Minibinder mutants against an IrrE N-terminal-like domain-containing protein

The target is an IrrE N-terminal-like domain-containing protein: MGFRRGFKTEANSRAQEVRWELGLGALDRLDPWVLAEHLLIEVWPLSVLQDTAPSVTHLLEVEPQVFSGVTVFRGHKRVIVHNDSHTPPRQNSDVAHEEAHALLFHPPTPAIDDRGCRHWDQDLEDEASWLGAVLLVTEDAALEIARERRWRTVEDAATHFGVSVEMINFRLNMTGARRRVERGRQRWGRG

The starting binder is: LREGESFGFYASFSRPLRWNPEAVRKRRRIRDFADRLDARGDDGEEALAELIGLVIDRIAALIA

This is the structural model for those sequences.
Amino acid sequence: MGFRRGFKTEANSRAQEVRWELGLGALDRLDPWVLAEHLLIEVWPLSVLQDTAPSVTHLLEVEPQVFSGVTVFRGHKRVIVHNDSHTPPRQNSDVAHEEAHALLFHPPTPAIDDRGCRHWDQDLEDEASWLGAVLLVTEDAALEIARERRWRTVEDAATHFGVSVEMINFRLNMTGARRRVERGRQRWGRG
Amino acid sequence: LREGESFGFYASFSRPLRWNPEAVRKRRRIRDFADRLDARGDDGEEALAELIGLVIDRIAALIA
Repeated sequence: MGFRRGFKTEANSRAQEVRWELGLGALDRLDPWVLAEHLLIEVWPLSVLQDTAPSVTHLLEVEPQVFSGVTVFRGHKRVIVHNDSHTPPRQNSDVAHEEAHALLFHPPTPAIDDRGCRHWDQDLEDEASWLGAVLLVTEDAALEIARERRWRTVEDAATHFGVSVEMINFRLNMTGARRRVERGRQRWGRG
Repeated sequence: LREGESFGFYASFSRPLRWNPEAVRKRRRIRDFADRLDARGDDGEEALAELIGLVIDRIAALIA
């Protein structure tokens, strides 16, 4: 679905503020663990809970694709638990997604109430996915990737930013970066 | 969140949630456990890990 009016602009501004607070430029890699420390959020790998919860081994080894992470908080403490069986680029995206909930001040809600009704705000999940992606690959980064100067391929960019090629392509597509760069070359003569 | 809103969570998964009685029972276990922690004032990391484990068990039931 669509986002609430002004959300994408808010997301760009929030990502810029975060990077400024961390001393990062728009083209620098953002490490979600460094951001978690800045936000006072503990990050636990799912595997540390294997002896605590019967289902953890299933989520690590049998169906790792179905579970990315959870944020749990009690009082003032917030903990992100992420599926550490995933690839490192996926783990970065998963943790950034959970941090996006904190940055957007999303209220915590139970997954299901006592009446069996689902309570799940897909709009909030979509916002977290969008901001998580903007945190990792800024609009300026997408434009620079499309110029194919600093990074010759999307694979090189993915390695630099610590994300998957799918994430790079998502950011390029959603920003229209390739088209925007091409129009700039045509206006000024050469590429 | 109940009353003091001292406890809550988000979850990220790729399968639609489906109502089932096991998930309701697991939520009750989470609530009962959180109430016991509050009654004895237990804020330690081991108690938090157990609480998180119960949450993850419920999530697994919801997406199974």

All structures and outcomes here are computed, with none measured by experiment.

1. In the model, p.Ser12Phe/p.Glu50Thr renders the binder about as sticky toward the target as the starting design, which remains the baseline. On the binder's strand, Phe12 keeps the backbone hydrogen bonds to target Ser68 and Gly69, but trades serine's bonds to target His97 and Glu98 for packing against Ser68 and His97. Binder position 50 only grazes target Thr52 either way.

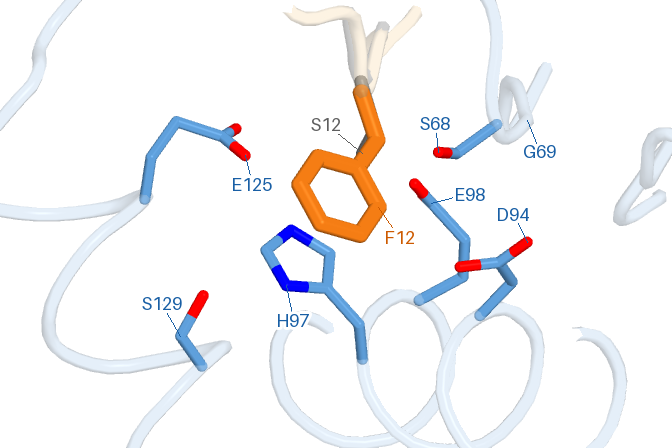
The p.Ser12Phe edit, with the old side chain gray, the new one orange, and target residues including Ser68, His97 and Glu98 blue. Only one of the repeated predictions is pictured each time, with dashes for its possible hydrogen bonds; the text follows the consensus of the predictions, so the two can differ.

2. The modeled complex suggests that p.Leu1Phe does not appreciably change binding, so the baseline stays. Binder Leu1 rests on target Pro108, whereas the phenylalanine finds no steady partner. That terminal contact appears to be worth little.

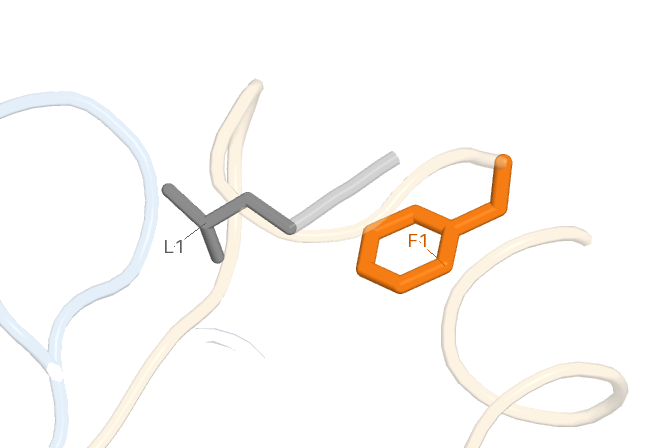
The p.Leu1Phe edit, with the old binder laid onto the new pose and no target residue near enough to draw.

3. Following p.Ala11Val/p.Asp57Gln, the complex shows impaired predicted binding, and the pair is dropped. Asp57, on the binder's second helix, lies against target Ala53 and hydrogen-bonds to both the backbone and side chain of target Ser55; Gln57 keeps only the side-chain bond. Binder position 11 makes light contact either way, but nearby Ser12 and Ser14 lose backbone bonds to target Ser68 and Val66, and binder Arg15 loses its salt bridge to target Glu63. Either edit could be responsible.

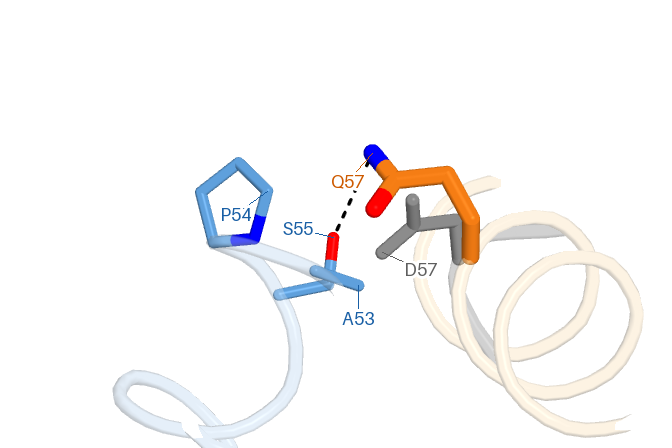
The p.Asp57Gln edit beside target Ala53, Pro54 and Ser55.

4. The p.Tyr10Arg mutant's predicted affinity is about the same as that of the baseline, which stays. Binder Tyr10 lies among target Thr71, Phe73, His101 and His106 to Pro108. Arginine keeps the backbone bond to Thr71 and the histidine contacts, bonds to the Pro107 backbone, and forms a salt bridge with target Glu125. The charge pairing may offset the lost ring packing and the loss of some backbone bonds farther along.

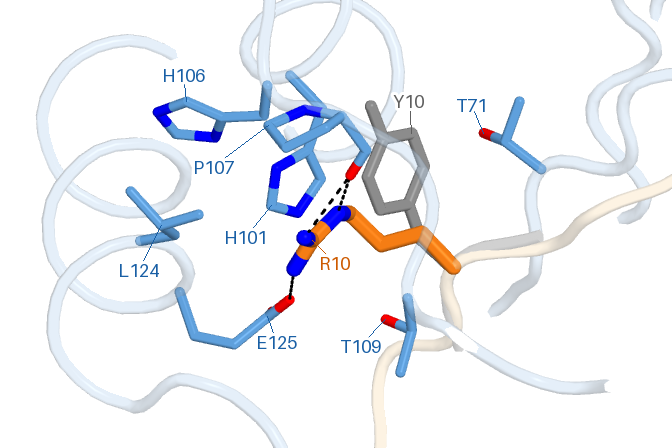
The p.Tyr10Arg edit among target Thr71, His101, His106, Pro107 and Glu125.

5. The pair p.Tyr10Arg/p.Trp19Gln is predicted to render the binder stickier, and becomes the baseline. Binder Arg10 behaves much as before and also reaches target Leu124. In the binder's loop, Trp19 leaned on target Gly116, while Gln19 only brushes target Asp113 and Asp114. Since the arginine alone was neutral, the gain points to Gln19, at least alongside Arg10, although its own contacts do not explain why.

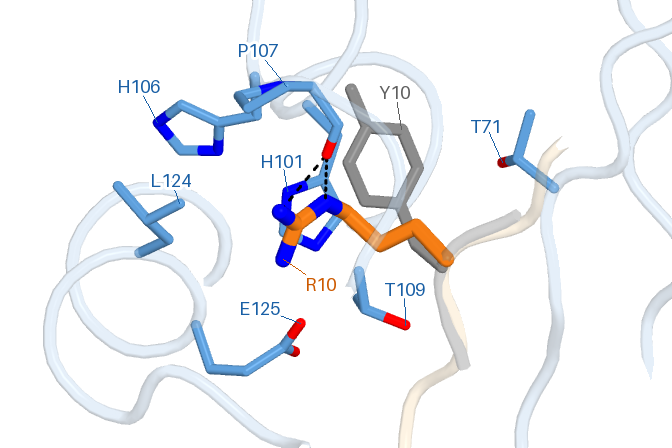
The p.Tyr10Arg edit in the double mutant, with target His101, His106, Leu124 and Glu125.

6. The modeled complex suggests that p.Phe7Val/p.Ile63Leu tightens binding, and both edits join the baseline. Binder Phe7 sat against target Val72; the smaller valine only skims target Phe73. Binder Leu63 meets target Val66 as isoleucine did. Meanwhile, Leu51 and Val55 on the binder's second helix gain contact with target Arg74 and Val72. Removing the ring may let that helix settle against the target, but neither edit is tested alone.

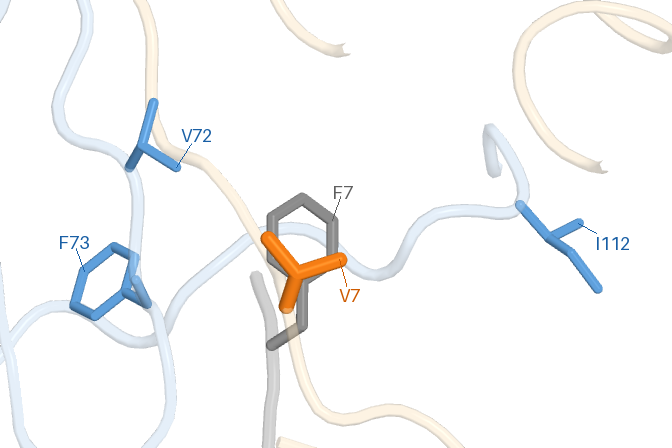
The p.Phe7Val edit near target Val72, Phe73 and Ile112.

7. Following p.Asp38Glu/p.Val55Ser, predicted binding is severely impaired, and the baseline stands. Asp38, on the binder's first helix, forms a salt bridge with target Arg74 that the longer glutamate fails to hold despite its identical charge. Binder Ser55 gives up valine's hydrophobic contact with target Val72, a poor partner for a small hydroxyl. Both losses are plausible causes, and their shares cannot be separated.

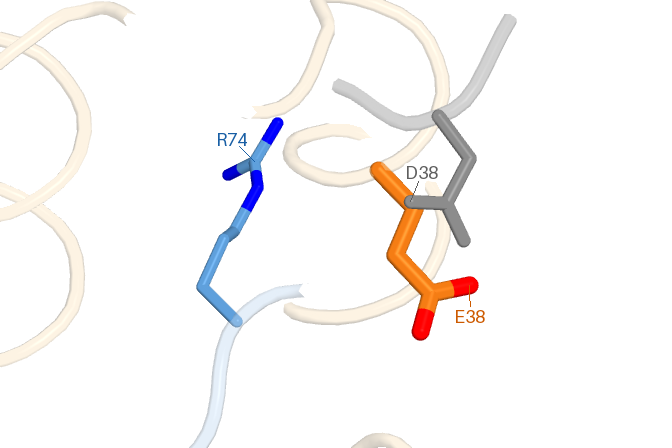
The p.Asp38Glu edit and target Arg74, with the old binder laid onto the new pose.

8. The computed affinity of the p.Phe9Trp mutant is essentially that of the baseline, so Phe9 stays. Either ring lies against target Val70, and the backbone bond to target Thr109 persists. There seems to be room for the larger indole, but nothing further for it to grip.

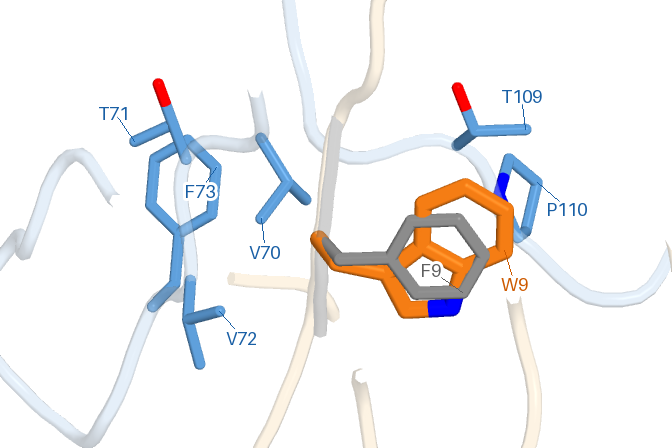
The p.Phe9Trp edit beside target Val70 to Phe73, Thr109 and Pro110.

9. In the model, p.Glu5Tyr leaves the binder neither more nor less sticky, and is not kept. In this binder loop, glutamate hardly reaches target Pro110, while tyrosine settles against it. Binder Val7 and Arg31 also gain contact with target Ala111 and Ile112, and binder Ser12 loses a hydrogen bond to target Glu125. Aromatic rings often pair well with proline, but here the added packing brings no clear return.

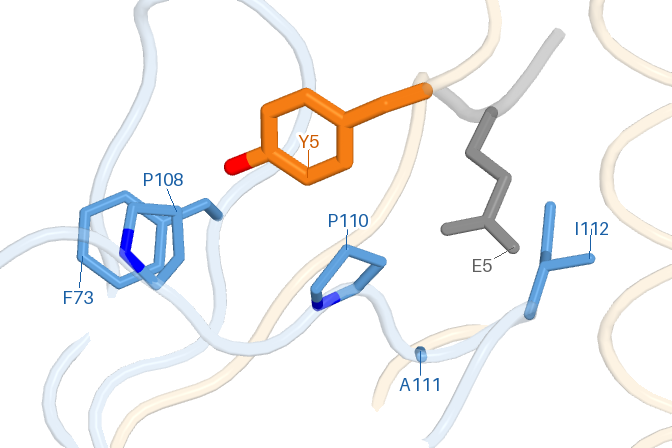
The p.Glu5Tyr edit near target Pro108, Pro110, Ala111 and Ile112.

10. Modeling suggests that p.Ile56Trp greatly loosens binding, and it is rejected. Ile56, on the binder's second helix, fits against target Leu46 and Phe67. The mutant cannot be placed reliably on the target, so its contacts are unknown. The likely reading is that tryptophan is too bulky for this hydrophobic site and keeps the helix from seating.

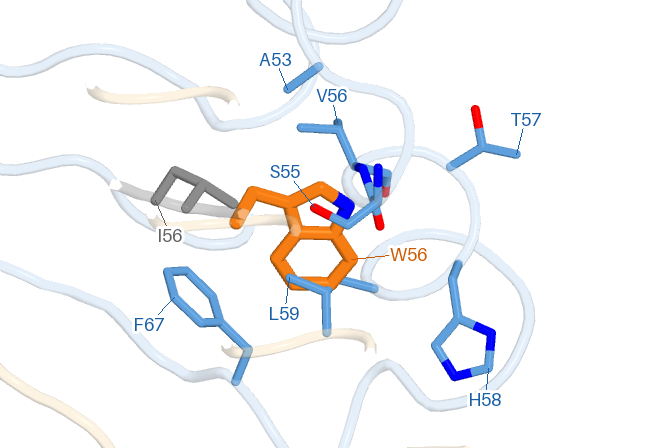
The p.Ile56Trp mutant laid onto the earlier design's pose, near target Val56, Leu59 and Phe67.

11. Following p.Ser12Tyr/p.Ala34Gln, predicted binding is about unchanged, and the baseline holds. Binder Ser12 here hydrogen-bonds to target Glu125; tyrosine instead lies against target Ser68 and His97, with backbone bonds to Ser68 and Gly69. This echoes the earlier phenylalanine and suggests that ring packing can stand in for serine's polar contacts. Binder position 34 remains at the fringe of target Arg74.

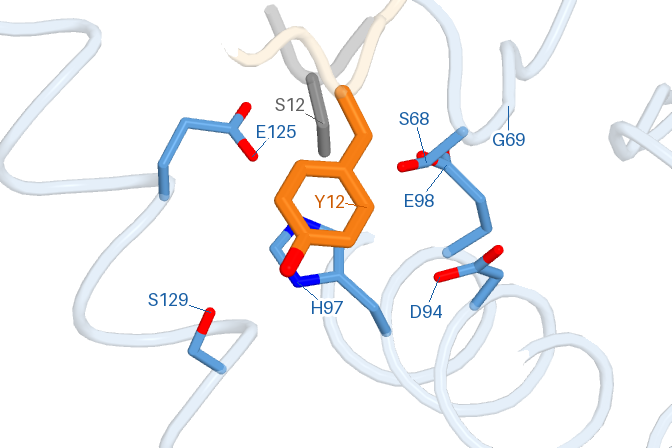
The p.Ser12Tyr edit among target Ser68, Gly69, His97, Glu98 and Glu125.

12. The expected affinity of the p.Arg10Ser/p.Ser14Gly mutant roughly matches the baseline's, and neither edit is retained. Binder Ser10 hydrogen-bonds to target Glu98, giving up arginine's contacts, including the histidine packing and the salt bridge to target Glu125. Binder Gly14 makes a backbone bond to target Val66 in place of serine's bond to target Gln65, and binder Arg27 gains a salt bridge to target Asp114. Either these gains compensate, or Arg10 matters less than its contacts imply.

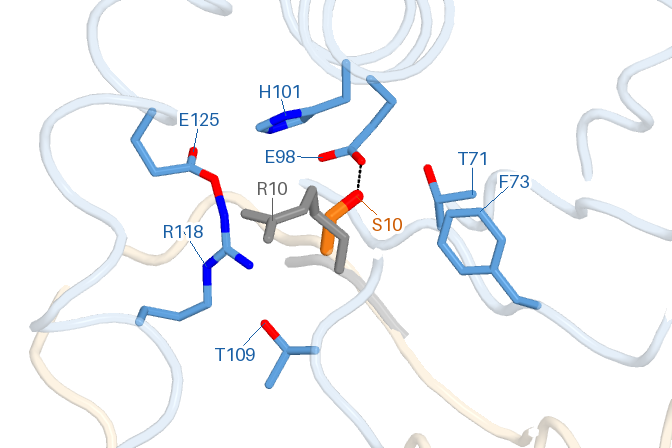
The p.Arg10Ser edit among target Thr71, Glu98, His101 and Glu125.

13. As modeled, p.Ser6Tyr/p.Ala60Ser renders the binder about equally sticky, leaving the baseline in place. Binder Ser6 hydrogen-bonds to target Arg74 and, through its backbone, to target Gly75. Tyrosine loses these bonds and only grazes target Phe73, so they appear dispensable. Binder position 60 stays at the edge of target Ser55 and Leu59.

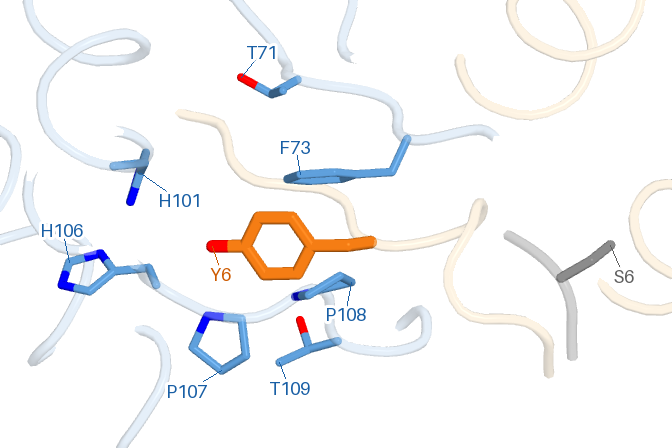
The p.Ser6Tyr edit, with the old binder laid onto the new pose and target residues including Phe73, His106 and Pro108.

14. The modeled complex suggests that p.Leu1Ile makes no real difference to binding, and Leu1 stays. Like phenylalanine before it, isoleucine lets go of target Pro108 without finding another stable contact, which again argues that the binder's first residue contributes little.

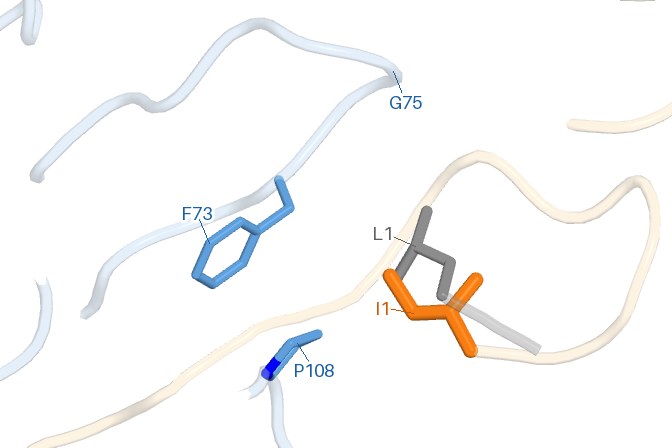
The p.Leu1Ile edit with target Phe73, Gly75 and Pro108.

15. Following p.Phe13Thr, the complex shows greatly improved predicted binding, and this mutant becomes the baseline. Neither side chain does much directly: phenylalanine skims target Val66, and threonine skims Val66 and Phe67. On either side, however, binder Ser12 and Ser14 regain backbone bonds to target Ser68 and Val66. Threonine is small, β-branched and well suited to strands, so it may help this stretch pair with the target. The gain comes despite some losses, including binder Ile56's contact with target Phe67.

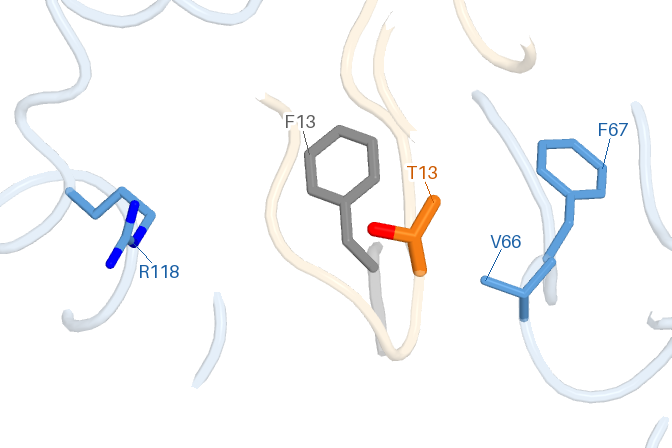
The p.Phe13Thr edit near target Val66, Phe67 and Arg118.

16. The p.Arg2Lys/p.Leu51Asp mutant's predicted affinity is far lower than the baseline's, and it is discarded. Binder Lys2 loses arginine's contact with target Ala111. Binder Asp51 replaces leucine's packing against target Arg74 with a salt bridge, while binder Asp38 and Ser6 lose their bonds to that same arginine. The new carboxylate may simply compete for an occupied partner at the cost of nonpolar contact, though the edit at position 2 could share the blame.

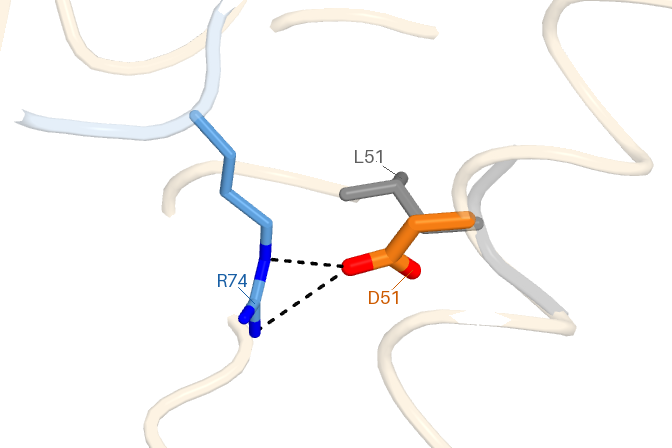
The p.Leu51Asp edit beside target Arg74.

17. In the model, p.Glu45Lys renders the binder no more or less sticky, and it is not carried forward. Binder Glu45 only brushes target Trp44, whereas lysine lies against that ring and forms a salt bridge with target Glu42. These contacts look favorable and do not explain the flat result; an exposed ion pair may gain little over contact with water.

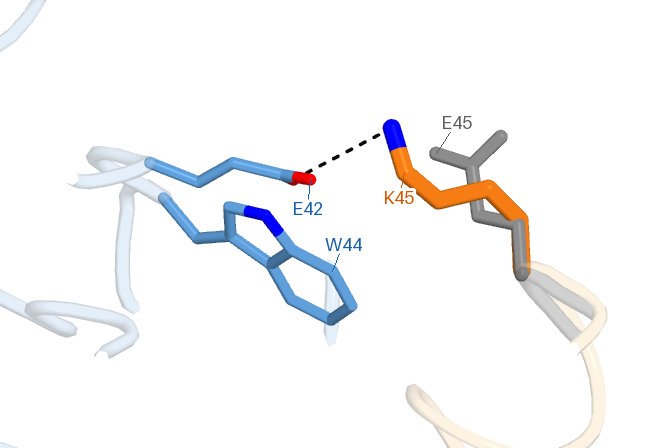
The p.Glu45Lys edit beside target Glu42 and Trp44.

The best design overall is mutant 15, which carries p.Phe7Val/p.Tyr10Arg/p.Phe13Thr/p.Trp19Gln/p.Ile63Leu. Its interface is confidently modeled, and it is predicted to bind far better than the start.

Its sequence is: LREGESVGFRASTSRPLRQNPEAVRKRRRIRDFADRLDARGDDGEEALAELIGLVIDRIAALLA

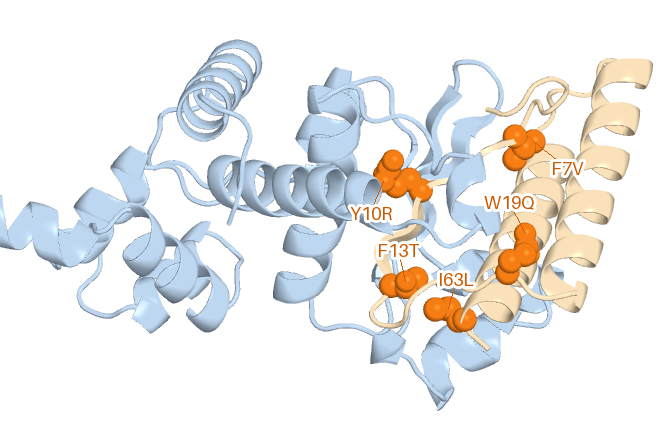
The whole final complex, with the target pale blue, the binder pale orange, and side chains that differ from the start as orange spheres.

Against this target, the predictions favor a binder strand and its flanking residues, positions 6 to 14, pairing backbone to backbone along target Val66 to Gly75. The clearest preference is for threonine over phenylalanine at binder position 13. Other binder strand positions are permissive: 9 takes phenylalanine or tryptophan, and 10 takes tyrosine or arginine, while serine at 10 and an aromatic ring at 12 are tolerated in double mutants. Binder Gln19 is favored over tryptophan alongside Arg10, and Val7 and Leu63 are favored as a pair.

The predictions also favor an aliphatic face on the binder's second helix, where Leu48, Ala49, Ile52, Val55, Ile56, Ile59 and Leu63 cover target Trp44, Leu46, Val66, Phe67, Val70, Val72 and Val79, although several of these binder positions are never varied. Beside that face, binder Asp38 and Leu51 hold target Arg74 by charge and by packing, and binder Asp57 bonds to target Ser55. Tryptophan at binder position 56 is the clearest thing to avoid. Polar residues at 51 or 55, longer replacements for Asp38 or Asp57, valine at 11 and lysine at 2 are also suspect, though each is seen only with a second edit. Changes at binder positions 1, 5 and 45 offer no clear predicted benefit, even when they add contacts.